# A nanobody at the surface of ribonuclease H

The surface this nanobody covers on bacterial ribonuclease H is a mix of helices and loops. It includes a polar patch of asparagines and acidic residues, a helical stretch bearing tryptophans, and a loop rich in arginine and lysine. The enzyme cleaves the RNA strand of RNA–DNA hybrids.

The target sequence: MTGVVEIFTDGACSGNPGPGGWGALLRCGAHEREIAGGEAVTTNNRMELLAAIKALEVLKRRSVVRLYTDSQYVQRGVEEWMAGWKAKGWPKRIKNQDLWLRLDALTAQHDVRFLWVRGHAGHPENERADALARSAIGG

The starting nanobody: EVQLVESGGGLVQPGGSLTLSCAASGFTIDDYIMAWYRQAPGKKRELVAYIFGEDNLGYMKSVKGRFTISRDNAKNSVYLQMNSLRAEDTAVYYCAAFSQDYNRMYWGQGTLVTVSS

Predicted complex (target, then binder):
């Protein structure tokens, strides 16, 4: 088993709804990989979720992952709210259920810990992810 | 301008009750995941309870059965009824709002609850 895979994610959106982008930096030991993508019409929270989803989809085998996000929506959704949503059969008004379901499946495939970082607080890896996301706005 | 204003904190004896209120302005609470968090001295802020809509709610294990979160859309307010209070419930309680569309969280200033003999 290699070391922990560190994933740093960010999402961005011009308008809400509006053009958006997501970015992620994956790191395991000395190896790094950057990924990004965009959508013409989306929301901030969809891009934050998609960044996490796309990064986890890169992993080819079950991995131990530390996933860093500045999105408390993503972190608290996974750690605090989603168990209740699942137990109630995904209440109708919960938005982004398509992405939440994808994220849930991916976190079951891997050993993922979500870690919150304060945005714009000098975390270089999250600043790199932010730049990737902003450069990809609009797709 | 978004504001969350908590009230209702104070000093109570173990076994006592308090009701916390959170009045929101600048947004409609129905569209947000509303929550109460608390922070005891030297501890990190932790979720106590959340509510979204009429029937999507949850509680941390240590308060389930003792605390009840509720909302009043007409007053744009969220409440936390705290019963059977214990010393470990002593903390600053914060109202929070989470947008489902924006990567954004709003916090109130907090209200202190002290449970002491």
């Amino acid at each position: 088993m290699t070391g922990v895979v560190e994933i740093f994610t960010d999402g961005a959106c011009s308008g809400n709804p509006g053009p958006g982008g997501w970015g992620a930096l994956l790191r395991c030991g000395a190896h790094e990989r950057e990924i990004a993508g965009g959508e013409a019409v989306t929301t901030n929270n969809r891009m934050e979720l998609l960044a996490a989803i796309k990064a986890l989809e890169v992993l080819k085998r079950r991995s131990v992952v530390r996933l860093y996000t500045d999105s408390q929506y993503v972190q608290r959704g996974v750690e605090e709210w989603m168990a209740g949503w699942k137990a109630k059969g995904w209440p109708k008004r919960i938005k982004n259920q398509d992405l939440w379901l994808r994220l849930d499946a991916l976190t079951a495939q891997h050993d993922v810990r979500f870690l919150w970082v304060r945005g714009h607080a000098g975390h270089p890896e999250n600043e790199r992810a932010d730049a990737l996301a902003r450069s990809a706005i609009g797709g | 301008e978004v504001q969350l204003v908590e009230s209702g904190g104070g000093l109570v004896q173990p076994g006592g009750s308090l009701t916390l209120s959170c009045a929101a302005s600048g947004f409609t609470i129905d569209d947000y995941i509303m929550a109460w968090y608390r922070q005891a001295p030297g501890k990190k802020r932790e979720l106590v309870a959340y509510i979204f809509g009429e029937d999507n709610l949850g509680y941390m294990k240590s308060v389930k059965g003792r605390f009840t979160i509720s909302r009043d859309n007409a007053k744009n307010s969220v409440y936390l009824q705290m019963n059977s209070l214990r010393a470990e419930d002593t903390a600053v309680y914060y109202c929070a709002a989470f947008s489902q569309d924006y990567n954004r969280m709003y916090w109130g200033q907090g209200t202190l609850v002290t449970v002491s003999s």

All structures and binding effects described here are computed by a model, not measured at the bench. Residues are numbered sequentially along each chain, with no antibody numbering scheme. Each mutant is made from, and compared with, the best design so far, called the template.

At the start, the nanobody's first binding loop, CDR1, meets target Arg93 and Trp81, while CDR2 reaches from Trp81 to the basic loop. CDR3 runs across the polar patch, and framework residues lie against target Arg76 and Glu80.

## Where CDR2 and CDR3 meet the helices

What does Leu57Tyr + Phe98Arg do? Predicted binding is essentially unchanged, and the template stays. In CDR2, Leu57 only grazes target Lys88, while in CDR3, Phe98 rests against target Arg76 and Trp81. Neither replacement finds a consistent partner, and the nanobody sits differently on the target. With paired edits and a new pose, the tie does not show that arginine can do the aromatic ring's job.

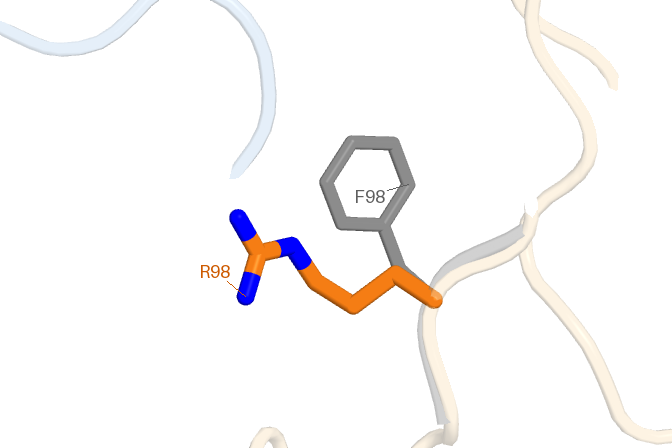
Phe98Arg, with the template overlaid on the mutant's pose: the old side chain is gray and the new one orange, and target residues, blue in close-ups, are here too distant to draw. Each close-up shows one of several predicted models, with close polar atoms joined by dashes; the text goes by what most predictions agree on, which may be fewer bonds.

## The loops facing the polar and basic patches

How does Tyr102Glu fare in CDR3? The modelled interaction gets weaker. Tyr102 lies against target Asn16 and hydrogen-bonds through its backbone to target Asn45. The edit trades an aromatic ring for a flexible acid, but the model cannot place this mutant reliably, so there are no new contacts to explain the loss.

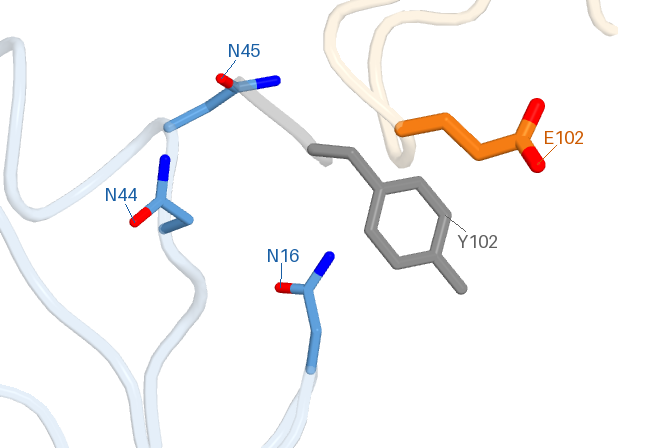
Tyr102Glu beside target Asn16, Asn44 and Asn45.

What about Ser99Ile, in the same loop? Predicted affinity falls. Ser99 makes a backbone hydrogen bond to target Asn45, and with isoleucine the complex has no dependable arrangement. Since the original contact uses the main chain, a larger, branched side chain may act indirectly, by disturbing the shape of CDR3.

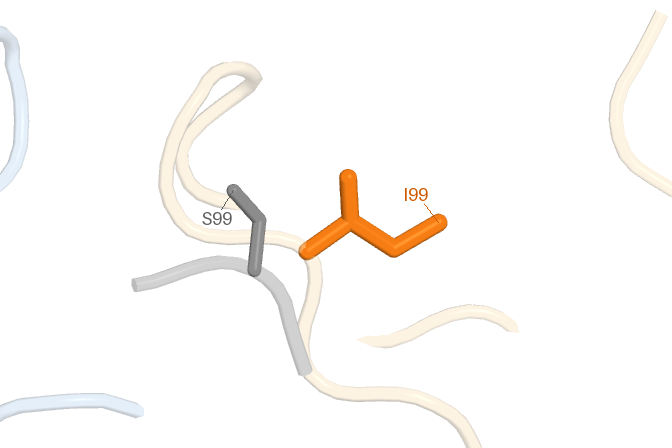
Ser99Ile overlaid on the template's pose, with no target residue near enough to draw.

Does Gln100Glu, a swap of amide for acid, make a difference? It is expected to reduce affinity. In the template, this CDR3 glutamine nestles against target Tyr73 and Lys95 and hydrogen-bonds to the backbone of Arg93 and Lys95, while its own backbone bonds to target Asn45 and Asn96. The mutant's placement is uncertain. Glutamate has nearly the same shape but cannot donate side-chain hydrogen bonds, which plausibly outweighs any attraction to the basic loop.

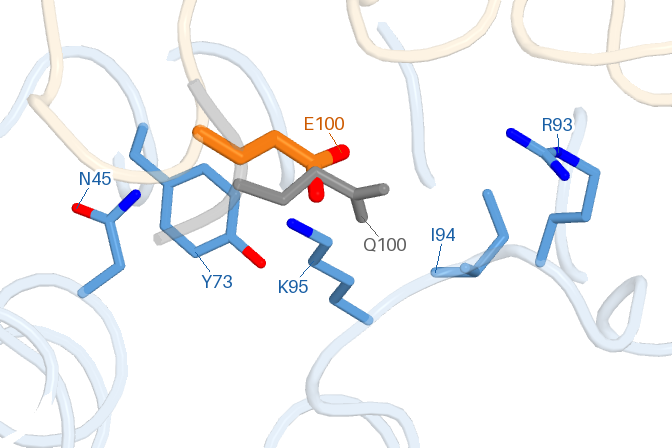
Gln100Glu among target Asn45, Tyr73, Arg93, Ile94 and Lys95.

Over in CDR2, what follows from Asp55Ser? Predicted binding is reduced. The backbone of Asp55 hydrogen-bonds to target Lys88, and the serine mutant yields no trustworthy complex. Serine has the same backbone atoms, so that contact alone does not explain the result. The aspartate may support the turn or offer a useful charge near a basic surface.

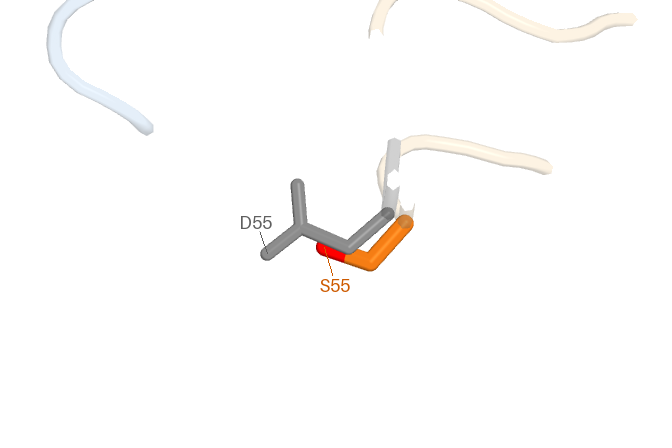
Asp55Ser, with no target residue within drawing range.

What if Asp101Glu lengthens a CDR3 side chain while keeping its charge? The modelled interaction weakens. Asp101 forms a salt bridge with target Lys95, and its backbone bonds to target Asn16 and the main chain of Asn45. With glutamate, the model settles on no clear binding mode. Charge alone seems insufficient, perhaps because the extra methylene misplaces the carboxylate or alters the turn.

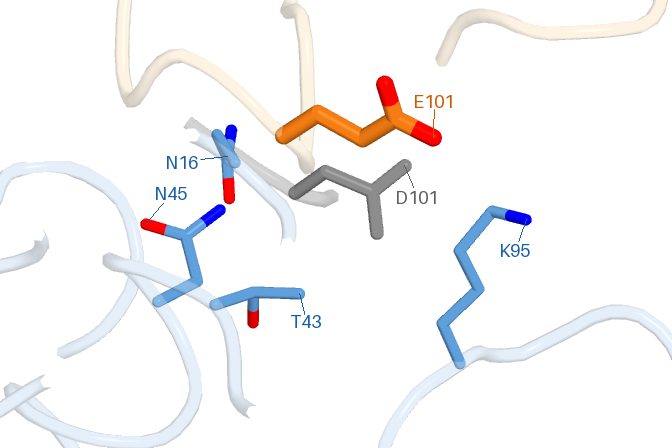
Asp101Glu with target Asn16, Thr43, Asn45 and Lys95.

How does a small, neutral residue do in Tyr102Thr? Predicted affinity drops. Whether the tyrosine's packing with target Asn16 and backbone bond to Asn45 have counterparts is unknown, because the mutant's pose is unresolved. On this template the ring may help steady the interface, though that need not hold in other settings.

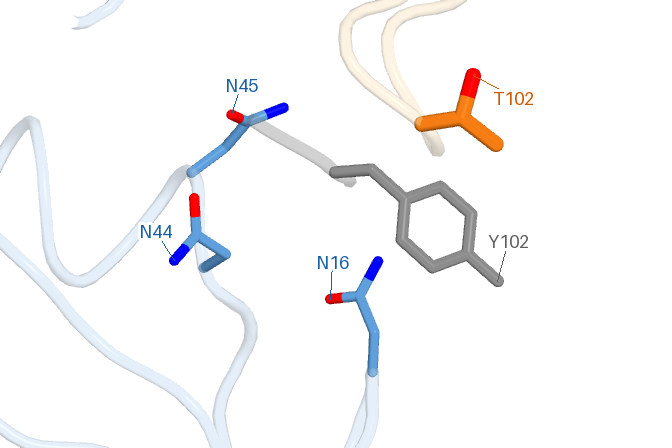
Tyr102Thr near target Asn16, Asn44 and Asn45.

And what happens with the acidic edit Ser99Asp? It too is expected to reduce affinity, leaving the starting design as the template. The model gives no firm pose in which to look for the serine's backbone bond to target Asn45. A greasy replacement and a charged one both fall short, suggesting that serine's small size suits this part of CDR3.

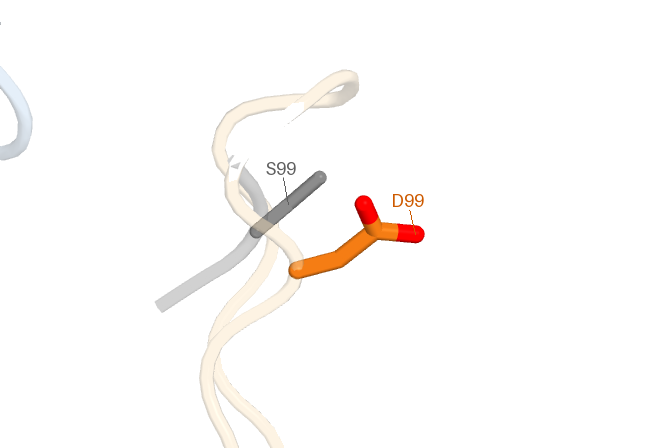
Ser99Asp, with no target residue close enough to appear.

## The CDR3 stem beside target Gln72

What is the effect of Met105Gln? Predicted binding is greatly improved, and this mutant becomes the template. Methionine and glutamine both lie against target Gln72, so the direct contact hardly accounts for the size of the gain. An amide of similar length may suit these polar surroundings better than a thioether. In the new template, binder Asn103 also hydrogen-bonds to target Asp70, hinting that CDR3 is better seated.

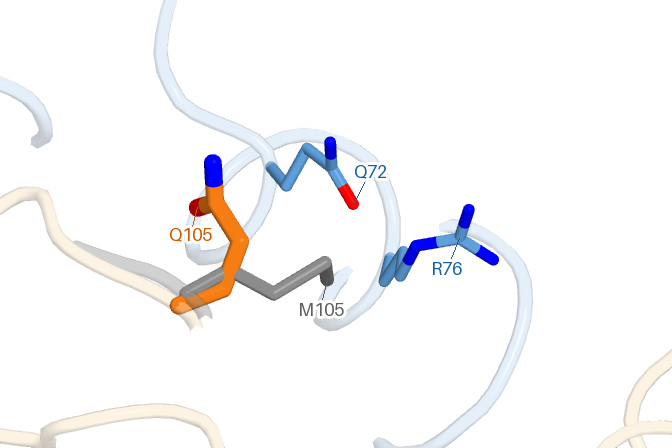
Met105Gln next to target Gln72 and Arg76.

## CDR2 at the basic loop, CDR3 at the polar patch

What comes of adding aromatic bulk with Gly53Trp + Ser99Tyr? Predicted affinity falls sharply. Gly53 in CDR2 just brushes target Arg93, and Ser99 supplies its backbone bond to target Asn45. The mutant cannot be positioned with any certainty. Either large ring could crowd its loop, and losing glycine also restricts the backbone. The result fits the earlier edits at position 99, but neither change can be singled out.

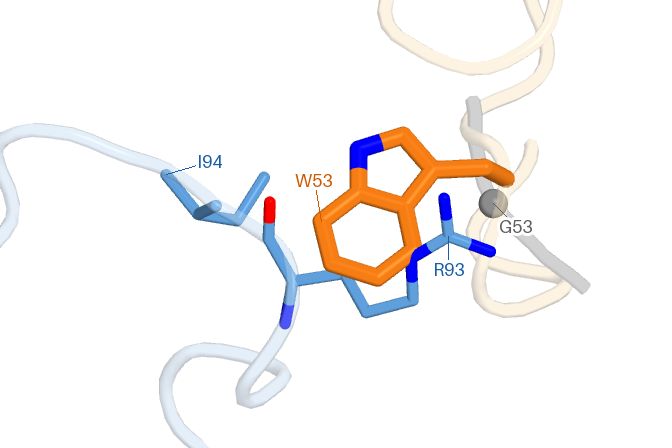
Gly53Trp overlaid on the template's pose, beside target Arg93 and Ile94.

How does the longer amide of Asn103Gln compare? The modelled interaction gets much weaker. Asn103 in CDR3 hydrogen-bonds to target Glu48 and Asp70, fits against Glu48 and Ser71, and reaches target Asn45 through its backbone. No reliable complex emerges with glutamine. Hydrogen bonds depend on distance and angle, so the same amide on a longer stalk probably misses its partners.

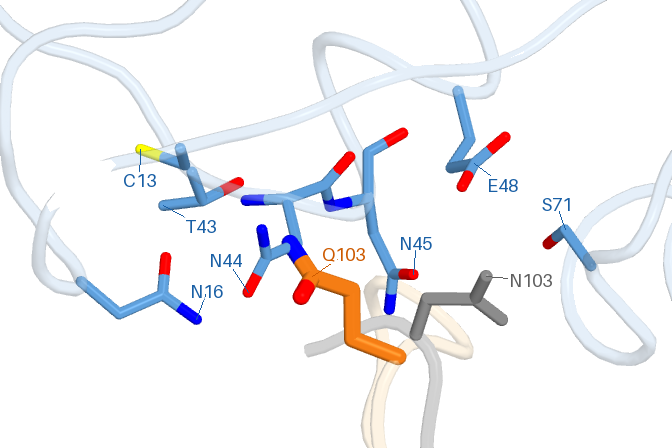
Asn103Gln on the template's pose, with target residues including Asn44, Asn45, Glu48 and Ser71.

Where does Phe52Thr leave the design? Predicted binding is greatly reduced. The CDR2 phenylalanine leans on target Arg93 and Ile94, whose hydrocarbon portions offer a nonpolar surface. The mutant has no well-defined pose, but a reasonable inference is that threonine is too short and polar to cover that surface.

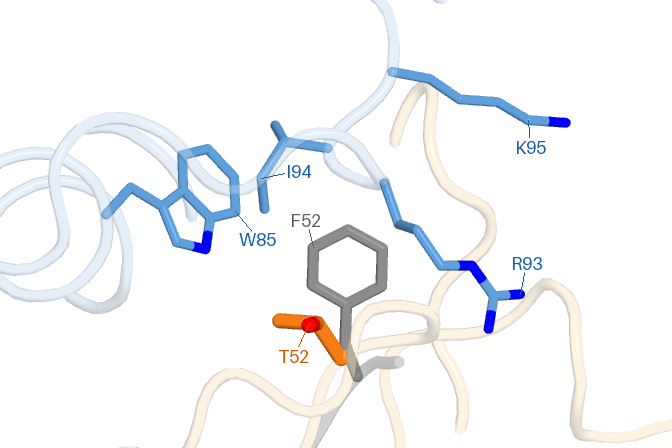
Phe52Thr on the template's pose, with target Trp85, Arg93, Ile94 and Lys95.

What does a positive charge bring in Asn103Arg? Predicted affinity falls steeply. Arginine might seem a natural partner for target Glu48 and Asp70, which hydrogen-bond to the asparagine, yet the model finds no convincing fit. Together with the glutamine mutant, this suggests that compact geometry matters more here than complementary charge.

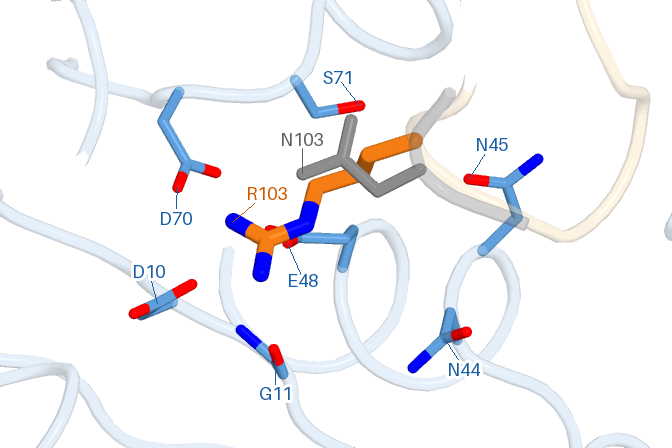
Asn103Arg on the template's pose, with target residues including Asp10, Asn45, Glu48 and Asp70.

How does Tyr102Glu fare on the template carrying Gln105? This time the modelled interaction gets stronger, and the edit is carried forward. Glu102 keeps both the packing against target Asn16 and the backbone bond to Asn45, with no new contact to explain the gain. This mutant differs from the earlier Tyr102Glu mutant only at position 105, so the edit's effect depends on its background. Perhaps Gln105 steadies CDR3 enough to make the ring dispensable.

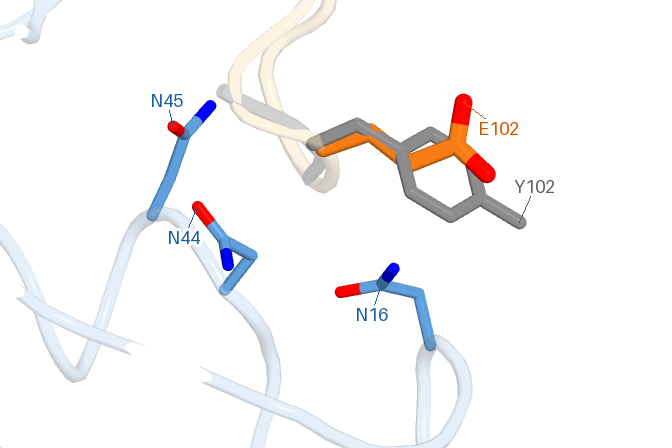
Tyr102Glu on the Gln105 template, beside target Asn16, Asn44 and Asn45.

## Side-chain packing along the helices and basic loop

What happens when Phe98Val shrinks a hydrophobic CDR3 residue? It is expected to reduce affinity substantially. Phe98 lies against target Arg76 and Trp81, both good partners for an aromatic face, whereas the valine mutant's placement is left in doubt. Valine probably lacks the reach and flat surface needed. The earlier mutant containing Arg98 holds level, but with another edit and in a different pose, so it says little about this arrangement.

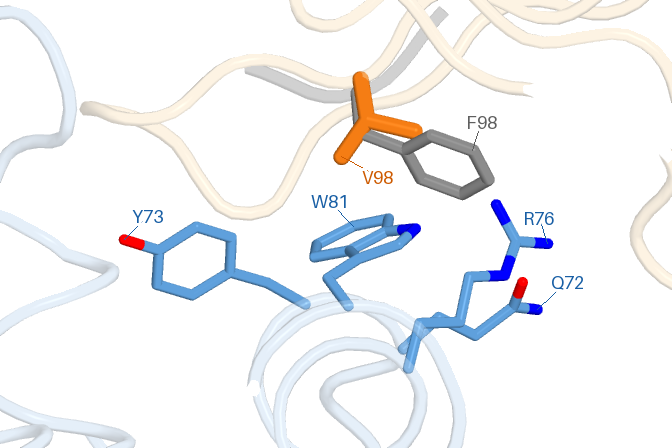
Phe98Val among target Gln72, Tyr73, Arg76 and Trp81.

What about the CDR2 pair Phe52Leu + Leu57Ile? Predicted affinity rises, and both edits join the template. Leu52 preserves the packing against target Arg93 and Ile94 and adds a backbone hydrogen bond to Arg93. Leu57, which in the outgoing template bonds through its backbone to target Lys88, gives way to an isoleucine that only skims it. Position 52 evidently need not be aromatic, and leucine may supply the nonpolar reach that threonine lacks. Still, the gain belongs to the pair, since neither edit is tested alone.

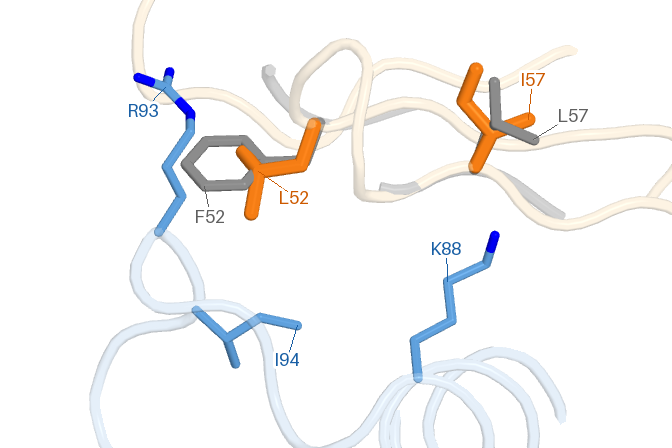
Phe52Leu + Leu57Ile with target Lys88, Arg93 and Ile94.

How does the interface respond to Gln105Phe? The modelled interaction becomes far weaker, so glutamine stays. Phenylalanine still rests on target Gln72, and binder Asp101 gains packing against target Lys95. However, binder Tyr50 loses its hydrogen bond to the backbone of target Trp81, and binder Asn103 loses its bond to target Asp70. The rigid, nonpolar ring may shift the nanobody enough to disturb contacts elsewhere.

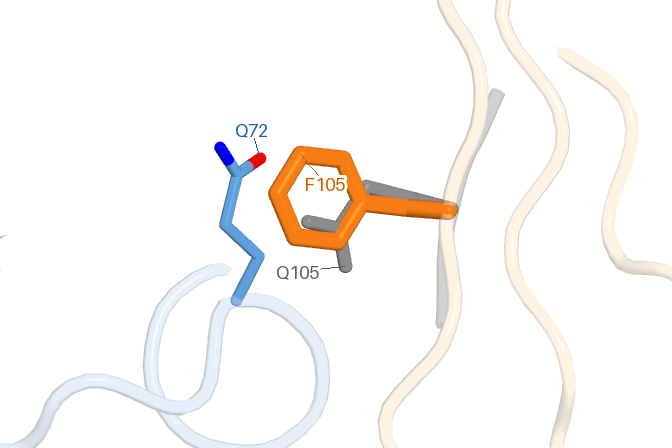
Gln105Phe beside target Gln72.

## The interface as a whole

The best design carries Phe52Leu + Leu57Ile + Tyr102Glu + Met105Gln. Its predicted binding is greatly improved over the start, and its interface is modelled with confidence.

Its sequence: EVQLVESGGGLVQPGGSLTLSCAASGFTIDDYIMAWYRQAPGKKRELVAYILGEDNIGYMKSVKGRFTISRDNAKNSVYLQMNSLRAEDTAVYYCAAFSQDENRQYWGQGTLVTVSS

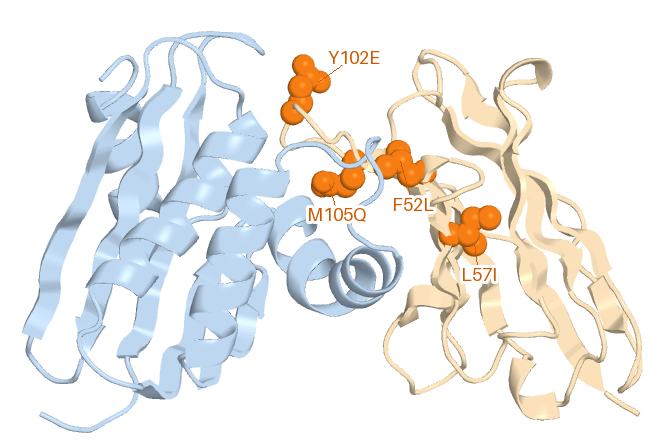
The final complex, with the target pale blue, the binder pale orange and the side chains that differ from the start as orange spheres.

The predictions favor a binder whose CDR3 backbone, from position 99 to 103, hydrogen-bonds to target Asn45. Along that stretch they prefer a small Ser99, a hydrogen-donating Gln100, a short acidic Asp101 facing target Lys95, and a compact Asn103 at target Glu48 and Asp70. At binder position 105, glutamine is strongly preferred to methionine or phenylalanine, and Glu102 is favored only with that glutamine present.

Around this polar core, the modelled pose favors an aromatic Phe98 against target Arg76 and Trp81, and a sizeable nonpolar residue at position 52 against target Arg93 and Ile94, with Leu52 alongside Ile57 the best combination tried. Aspartate is preferred to serine at binder position 55. The binder's Asp31 forms a salt bridge with target Arg93, and its Ile33, Tyr37 and Tyr50 gather around target Trp81, though no mutant tests them.

The predictions argue against enlarging binder positions 99, 101 or 103, trimming 52 or 98 to short branched residues, or adding a charge simply because the opposite one lies nearby.